Biochemist: The target is a DUF1840 domain-containing protein from Gammaproteobacteria, possibly just one domain of it.

Its sequence is: MLITFKSIAAAPVQMFGNVALQLLELMGRLPKAPGALFAEDVTEALALLQQGLSELEAREQAELPQDSADKEKPAVIPLKHRAVPLIALLQAAIREQKGVSWE

The starting minibinder, 93 residues long, is: SAKVLELADKVMKKFRKIVEEMMGLNPFEDEEDEEDFVKFLEIVASQKTEEQVIQKVDNFVMANIGAEAYESSPKAKAEIRKLFLDHWKEVNN

This is the structural model for those sequences.
């Protein structure tokens, strides 16, 4: 299922369903569409998302080979890198005091 | 329509090749990702300007492939943008 995140504060973001559901779970939301956040709830959702992404990043780094820097690209794209456009949308929604929805 | 699906299949195969060259990974984990890509192509086809197409494509690739890889690979970025623009022009002519 292609999921579209929307806010009147920003351009929509289209994601593969599997990516979108993972990010929603980190935001403290049910991993399903449709859904919404009221404007006053967006700040907490962003904080939870960033905390969850930081925790996943820390776990991944702890599992890397020691000694040298990472010699190869990850076999899986880090979720933190996939989250960049959604984070930008949430930040815009916070600045404009607008809600966010996904479908 | 069968024609729309054939055009989408060509775009999807080219997209996969570009991403595999850029990152060494298949961008599609399963058939659901491929179906989602086809739905995204429908959204692209409905845009009215090239700027709208590019904005949606950049956001889509950053969200589904990775922002760092996309922004650090200017050749792949240009190829991906052209791929979707060519599709948009073809379906709107």
């Amino acid at each position: 299922m292609l999921i579209t995140f929307k806010s009147i504060a920003a351009a929509p973001v289209q994601m593969f369903g599997n990516v979108a559901l993972q990010l929603l779970e980190l935001m403290g939301r049910l991993p399903k569409a449709p859904g919404a956040l009221f404007a006053e709830d967006v700040t907490e959702a962003l904080a939870l998302l960033q905390q969850g992404l930081s925790e996943l990043e820390a776990r991944e780094q702890a599992e890397l080979p020691q000694d040298s820097a990472d010699k190869e690209k990850p076999a899986v794209i880090p979720l933190k890198h996939r989250a960049v456009p959604l984070i930008a949308l949430l930040q815009a929604a916070i600045r404009e005091q607008k809600g966010v929805s996904w479908e | 329509s069968a024609k729309v699906l054939e055009l989408a299949d060509k775009v999807m195969k080219k997209f996969r090749k570009i991403v595999e060259e850029m990152m060494g990974l298949n961008p599609f984990e399963d058939e659901e990702d491929e179906e989602d890509f086809v739905k995204f192509l429908e959204i692209v086809a409905s845009q009215k300007t090239e700027e709208q197409v590019i904005q949606k494509v950049d956001n889509f690739v950053m969200a589904n492939i990775g922002a760092e890889a996309y922004e650090s690979s200017p050749k792949a970025k240009a190829e991906i943008r052209k791929l979707f623009l060519d599709h948009w022009k073809e379906v709107n002519n």

Where is the site?

Structural biologist: It spans the target's strand residues L2 and V13 to F16, loop residues including M1, P12 and I77, and helical residues including N18, H81 and P85. All structures and outcomes here are predicted rather than measured.

Biochemist: What does D to W at position 33 of the binder do?

Structural biologist: It ranks far lower, so the start remains the incumbent. D33, in helix 2, touches target F16 and hydrogen bonds to target N18. Tryptophan yields no reliable pose, perhaps because its bulk cannot fit there.

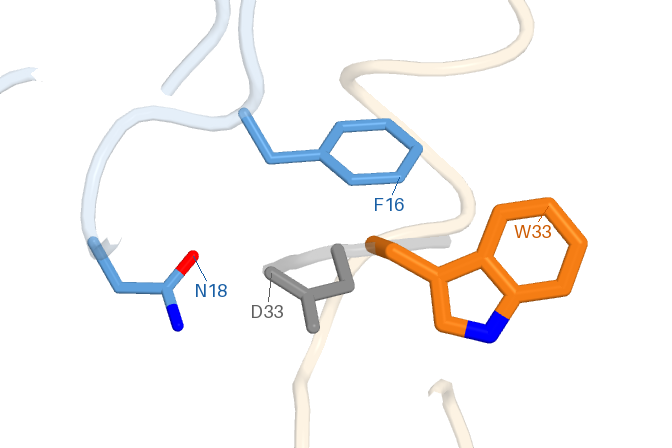
D to W at position 33 near target F16 and N18, with the old side chain gray, the new orange and target residues blue. Each close-up shows one of several predicted models, with close polar atoms joined by dashes; the text goes by what most predictions agree on, which may be fewer bonds.

Biochemist: How about E to A at position 6, D to P at position 9 and D to Q at position 33 together?

Structural biologist: Predicted binding is improved, and this design becomes the incumbent. Positions 6 and 9, in helix 1, make no lasting target contact before or after. Q33 keeps aspartate's contacts and also rests against target N18. Binder D30 gains a hydrogen bond to that asparagine, while binder N64 loses its backbone bond to target R82. This design alone cannot apportion credit.

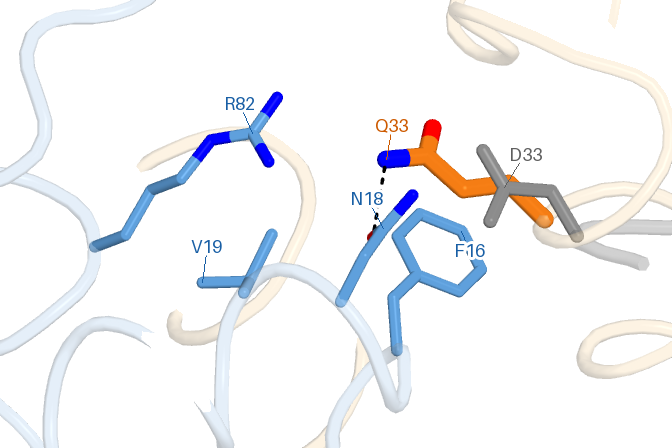
D to Q at position 33, with target F16 and N18.

Biochemist: And F to R at position 60?

Structural biologist: That is computed to be highly unfavorable. F60, in helix 3, lies against target Q14 and F16, whereas arginine leaves no dependable pose. A charge probably suits this aromatic contact poorly.

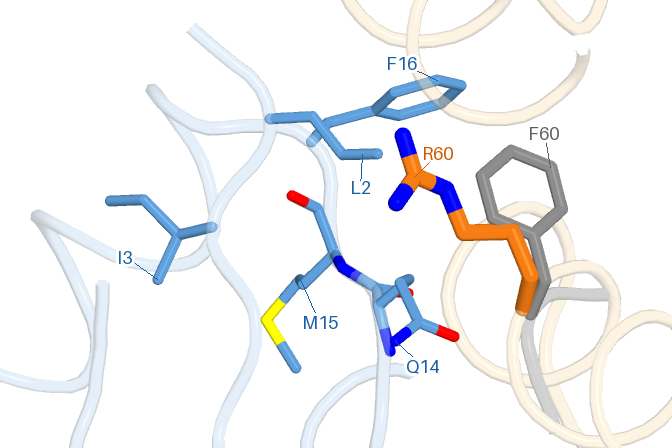
F to R at position 60, overlaid on the earlier design's pose, with target Q14 and F16.

Biochemist: What about Q to W at position 33?

Structural biologist: It ranks far lower. Glutamine engages target F16 and N18, but with tryptophan the binder again cannot be placed confidently, consistent with limited room.

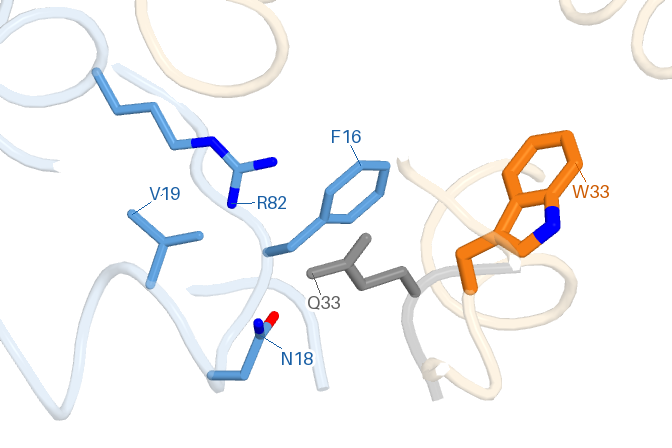
Q to W at position 33, with target F16 and N18.

Biochemist: What happens with I to L at position 65?

Structural biologist: It outperforms the incumbent in silico and is carried forward. At the end of helix 3, isoleucine only grazes target I77, while leucine settles against it. Binder A67 and E68 gain hydrogen bonds to target H81, though binder A63 loses target P85. Moving the side chain's branch may help seat neighboring helix 4.

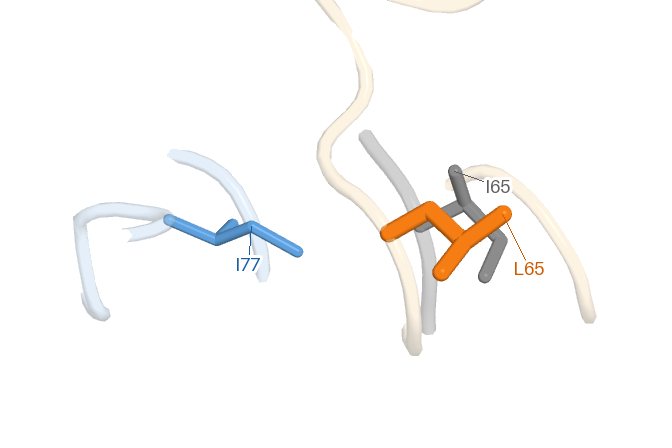
I to L at position 65, with target I77.

Biochemist: And G to Q at position 66?

Structural biologist: Predicted binding is reduced. This loop glycine skims target I77, H81 and R82. Glutamine hydrogen bonds to that histidine, but contacts elsewhere with target M1, A11 and I77 are lost, suggesting that the side chain displaces the binder.

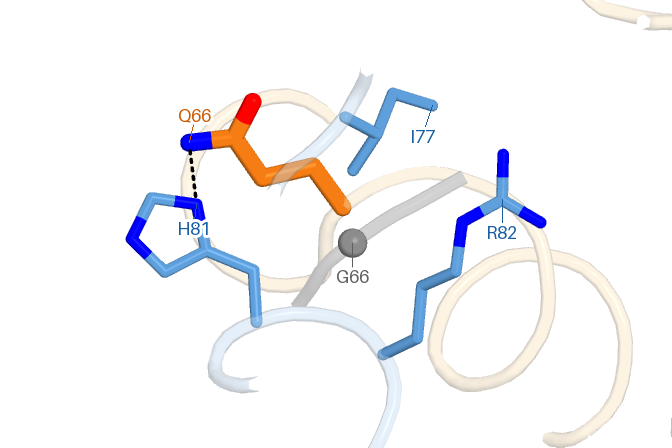
G to Q at position 66, with target I77, H81 and R82.

Biochemist: What of G to H at position 66?

Structural biologist: It also ranks lower. Histidine bonds to target H81, but binder A67 and E68 stop doing so. Glycine's small size or backbone freedom may suit this loop.

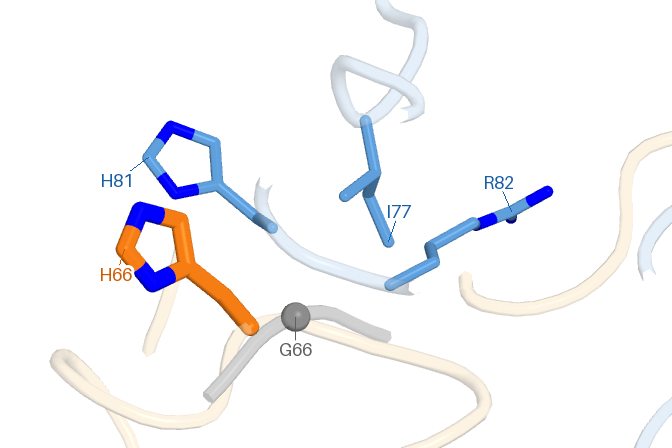
G to H at position 66, with target I77, H81 and R82.

Biochemist: How does F to I at position 37 fare?

Structural biologist: It underperforms in silico. In helix 2, isoleucine meets target F16 more fully than phenylalanine does, and contacts appear with target P12 and V13, while others with target G17, N18 and I77 disappear. That mixed exchange does not clearly explain the result.

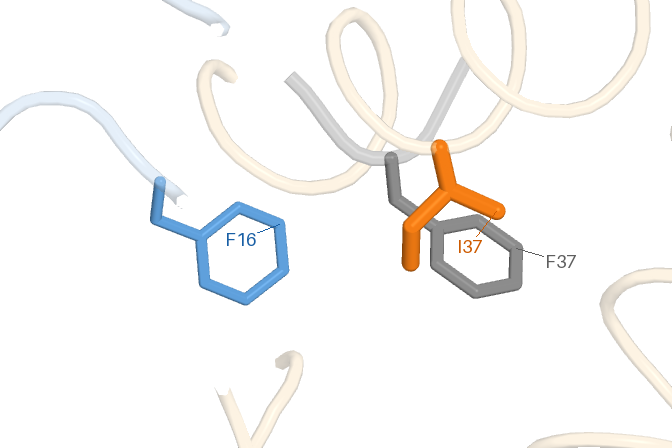
F to I at position 37, with target F16.

Biochemist: And F to L at position 60?

Structural biologist: It is predicted to destabilize the complex greatly. Leucine retains target Q14 but loses target F16, and binder E32, K39 and F40 shed contacts too. Hydrophobicity alone seems insufficient; the ring's reach and flat face probably matter.

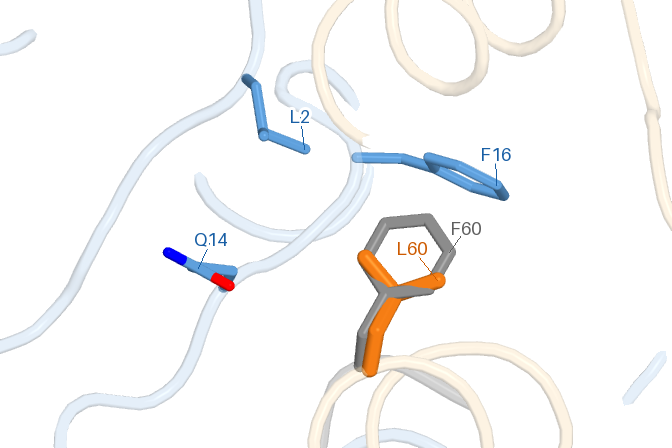
F to L at position 60, with target L2, Q14 and F16.

Biochemist: What does Q to D at position 33 do?

Structural biologist: Predicted binding is sharply reduced, which isolates glutamine's value in this background. Aspartate still touches target F16 and bonds to target N18, but no longer nestles against the latter, and binder E68 loses its bond to target H81. A longer, neutral side chain may fit better among the binder's nearby acidic residues.

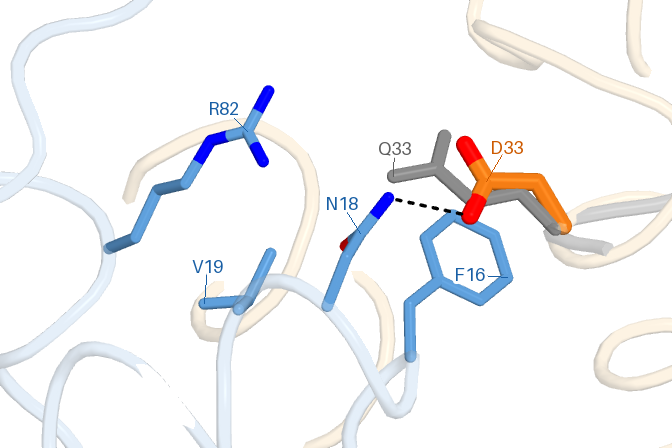
Q to D at position 33, with target F16 and N18.

Biochemist: And F to E at position 40?

Structural biologist: That is computed to be strongly unfavorable. F40, in helix 2, covers target Q14, which glutamate hardly reaches, and contacts with target A11, H81 and P85 also lapse. Even a polar glutamine offers surface that a ring can cover, plausibly better than a carboxylate can.

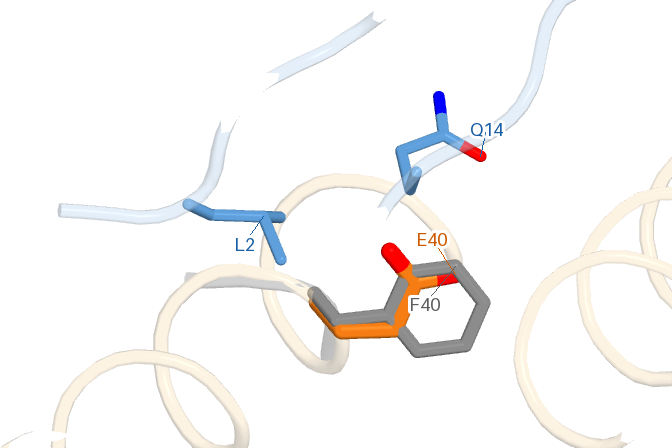
F to E at position 40, with target L2 and Q14.

Biochemist: How about D to S at position 30?

Structural biologist: It ranks higher and becomes the incumbent. The loop aspartate hydrogen bonds to target N18, whereas serine has no persistent target partner. Binder N59 gains target V13, but binder Q33, D36 and K39 each lose an interaction, including glutamine's packing with target N18. The contacts leave this gain unexplained.

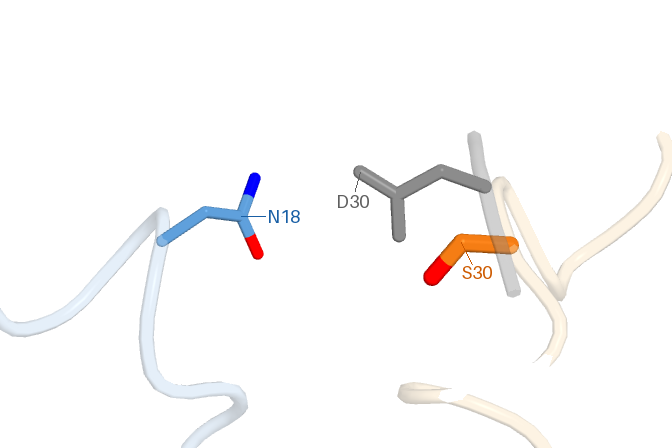
D to S at position 30, with target N18.

Biochemist: And K to V at position 56?

Structural biologist: It is predicted to stabilize the complex, and it is kept. Lysine, in helix 3, only brushes target P12 and Q14, while valine sits against the proline. A compact hydrophobic group probably matches that nonpolar ring better.

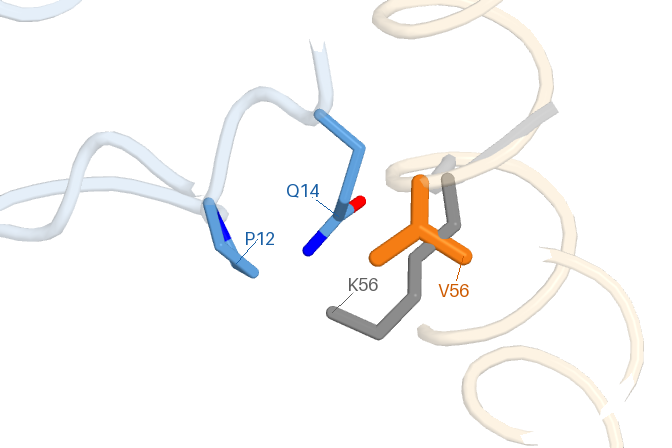
K to V at position 56, with target P12 and Q14.

Biochemist: What about D to Y at position 36, L to M at position 65 and A to T at position 67?

Structural biologist: The combination underperforms in silico. Y36, in helix 2, preserves packing but loses aspartate's hydrogen bonds to the backbone of target M1 and L2. M65, like leucine in this incumbent, only grazes target I77, and T67 still engages target H81 and V84. The lost bonds are a plausible cause, but no mutation is isolated.

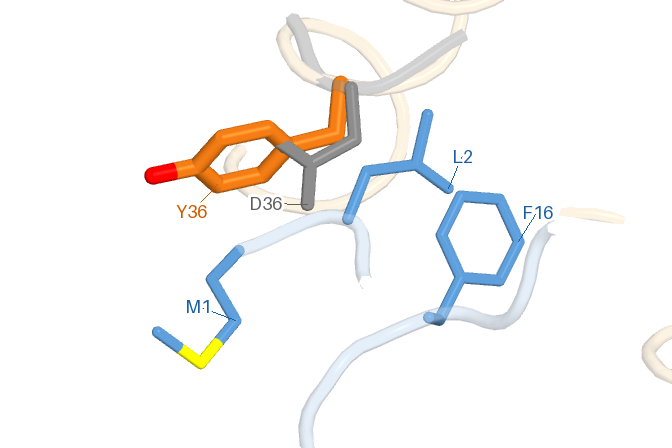
D to Y at position 36, with target M1, L2 and F16.

Biochemist: And M to Q at position 62?

Structural biologist: Predicted binding is essentially unchanged, so the incumbent stays. Either side chain leans from helix 3 onto target P85, suggesting that similar length suffices, although binder M23 loses target I77.

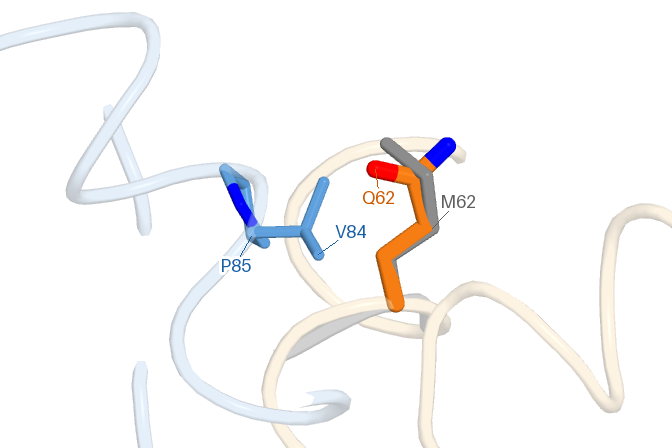
M to Q at position 62, with target V84 and P85.

Biochemist: What does E to K at position 68 do?

Structural biologist: It ranks about level and is not adopted. Both residues contact target H81 from helix 4, so the sign of the charge appears unimportant.

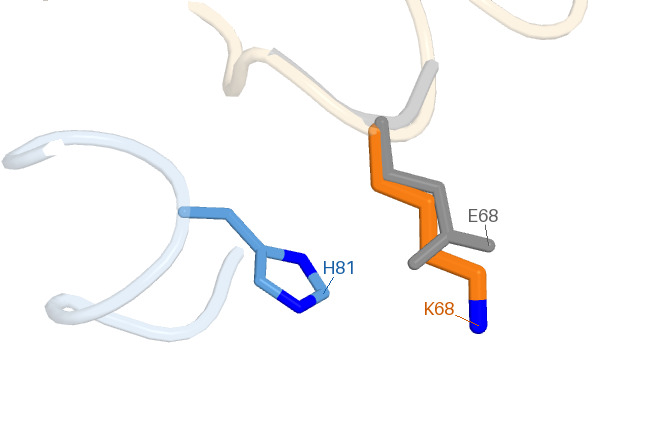
E to K at position 68, with target H81.

Biochemist: How about Q to L at position 33, I to Y at position 43 and Q to I at position 55?

Structural biologist: Together they are computed to be unfavorable. L33 keeps target F16 but cannot hydrogen bond to target N18. Y43, in helix 2, touches target P12 as well as Q14, while I55, in helix 3, nearly loses target A11. Binder F28 also leaves target F16. Any of these mutations could be responsible.

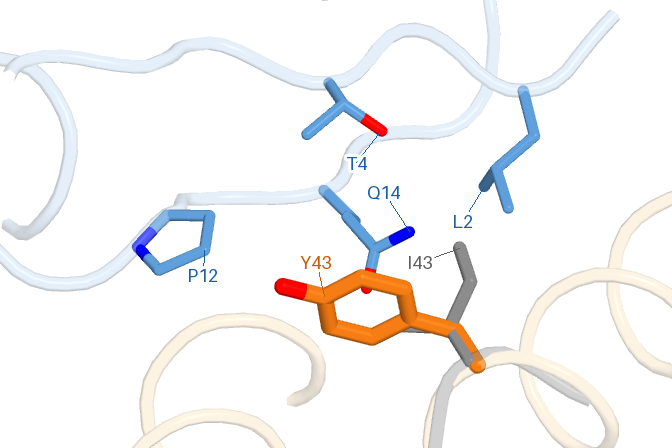
I to Y at position 43, with target P12 and Q14.

Biochemist: And I to R at position 43, N to Y at position 59 and A to V at position 67?

Structural biologist: That design ranks far lower. R43 retains target Q14 but approaches the like charge of target K6. Y59, in helix 3, trades target P12, V13 and P85 for A11. V67 keeps target V84 but loses the backbone bond with target H81. Repulsion and lost hydrogen bonds may both contribute.

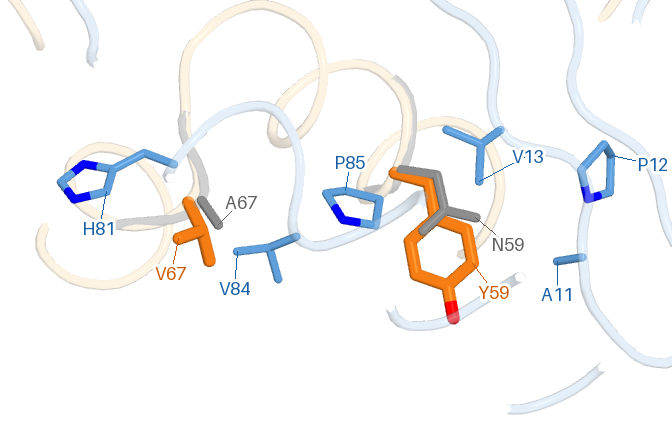
N to Y at position 59 and A to V at position 67, with target A11, P12, V13, H81, V84 and P85.

Biochemist: What about N to V at position 64?

Structural biologist: Predicted binding is about the same, and the incumbent stands. In helix 3, valine gives up asparagine's hydrogen bonds to the backbone of target Q14 and F16, and its contact with target M15, yet still touches F16. A new backbone bond from binder A63 to target R82 may compensate.

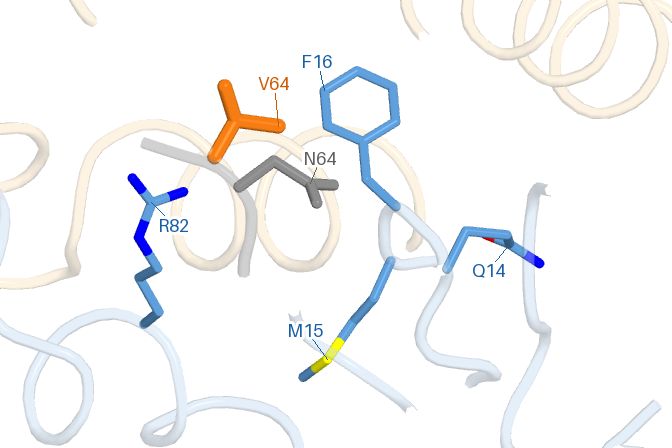
N to V at position 64, with target Q14, M15, F16 and R82.

Biochemist: Which design ranks highest overall?

Structural biologist: The one carrying A6, P9, S30, Q33, V56 and L65, which ranks far above the start and has a confidently predicted interface.

Its sequence is: SAKVLALAPKVMKKFRKIVEEMMGLNPFESEEQEEDFVKFLEIVASQKTEEQVIQVVDNFVMANLGAEAYESSPKAKAEIRKLFLDHWKEVNN

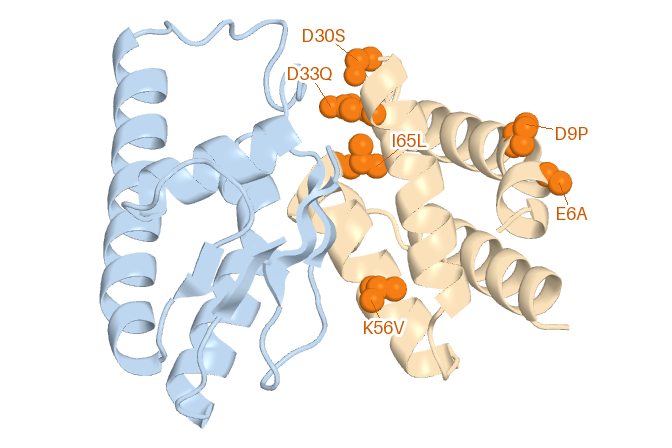
The final complex, with the target pale blue, the binder pale orange and side chains differing from the start as orange spheres.

Biochemist: So what does this target want from a binder?

Structural biologist: The predictions favor aromatic rings over the target's strand: binder F60 against target Q14 and F16, and binder F40 against target Q14. They favor neutral, hydrogen-bonding Q33 beside target N18, compact hydrophobic V56 at target P12, and leucine at binder position 65 near target I77. Binder G66, S30 and F37 are also preferred, the latter two for unclear reasons. Binder D36, N59 and A67 bond to the target's backbone, though their support comes only from combined mutations. Binder positions 62, 64 and 68 tolerate the alternatives tried.

On the binder, the predictions argue against tryptophan or aspartate at 33, glutamate at 40, arginine or leucine at 60, larger side chains at 66 and, tentatively, positive charge near target K6.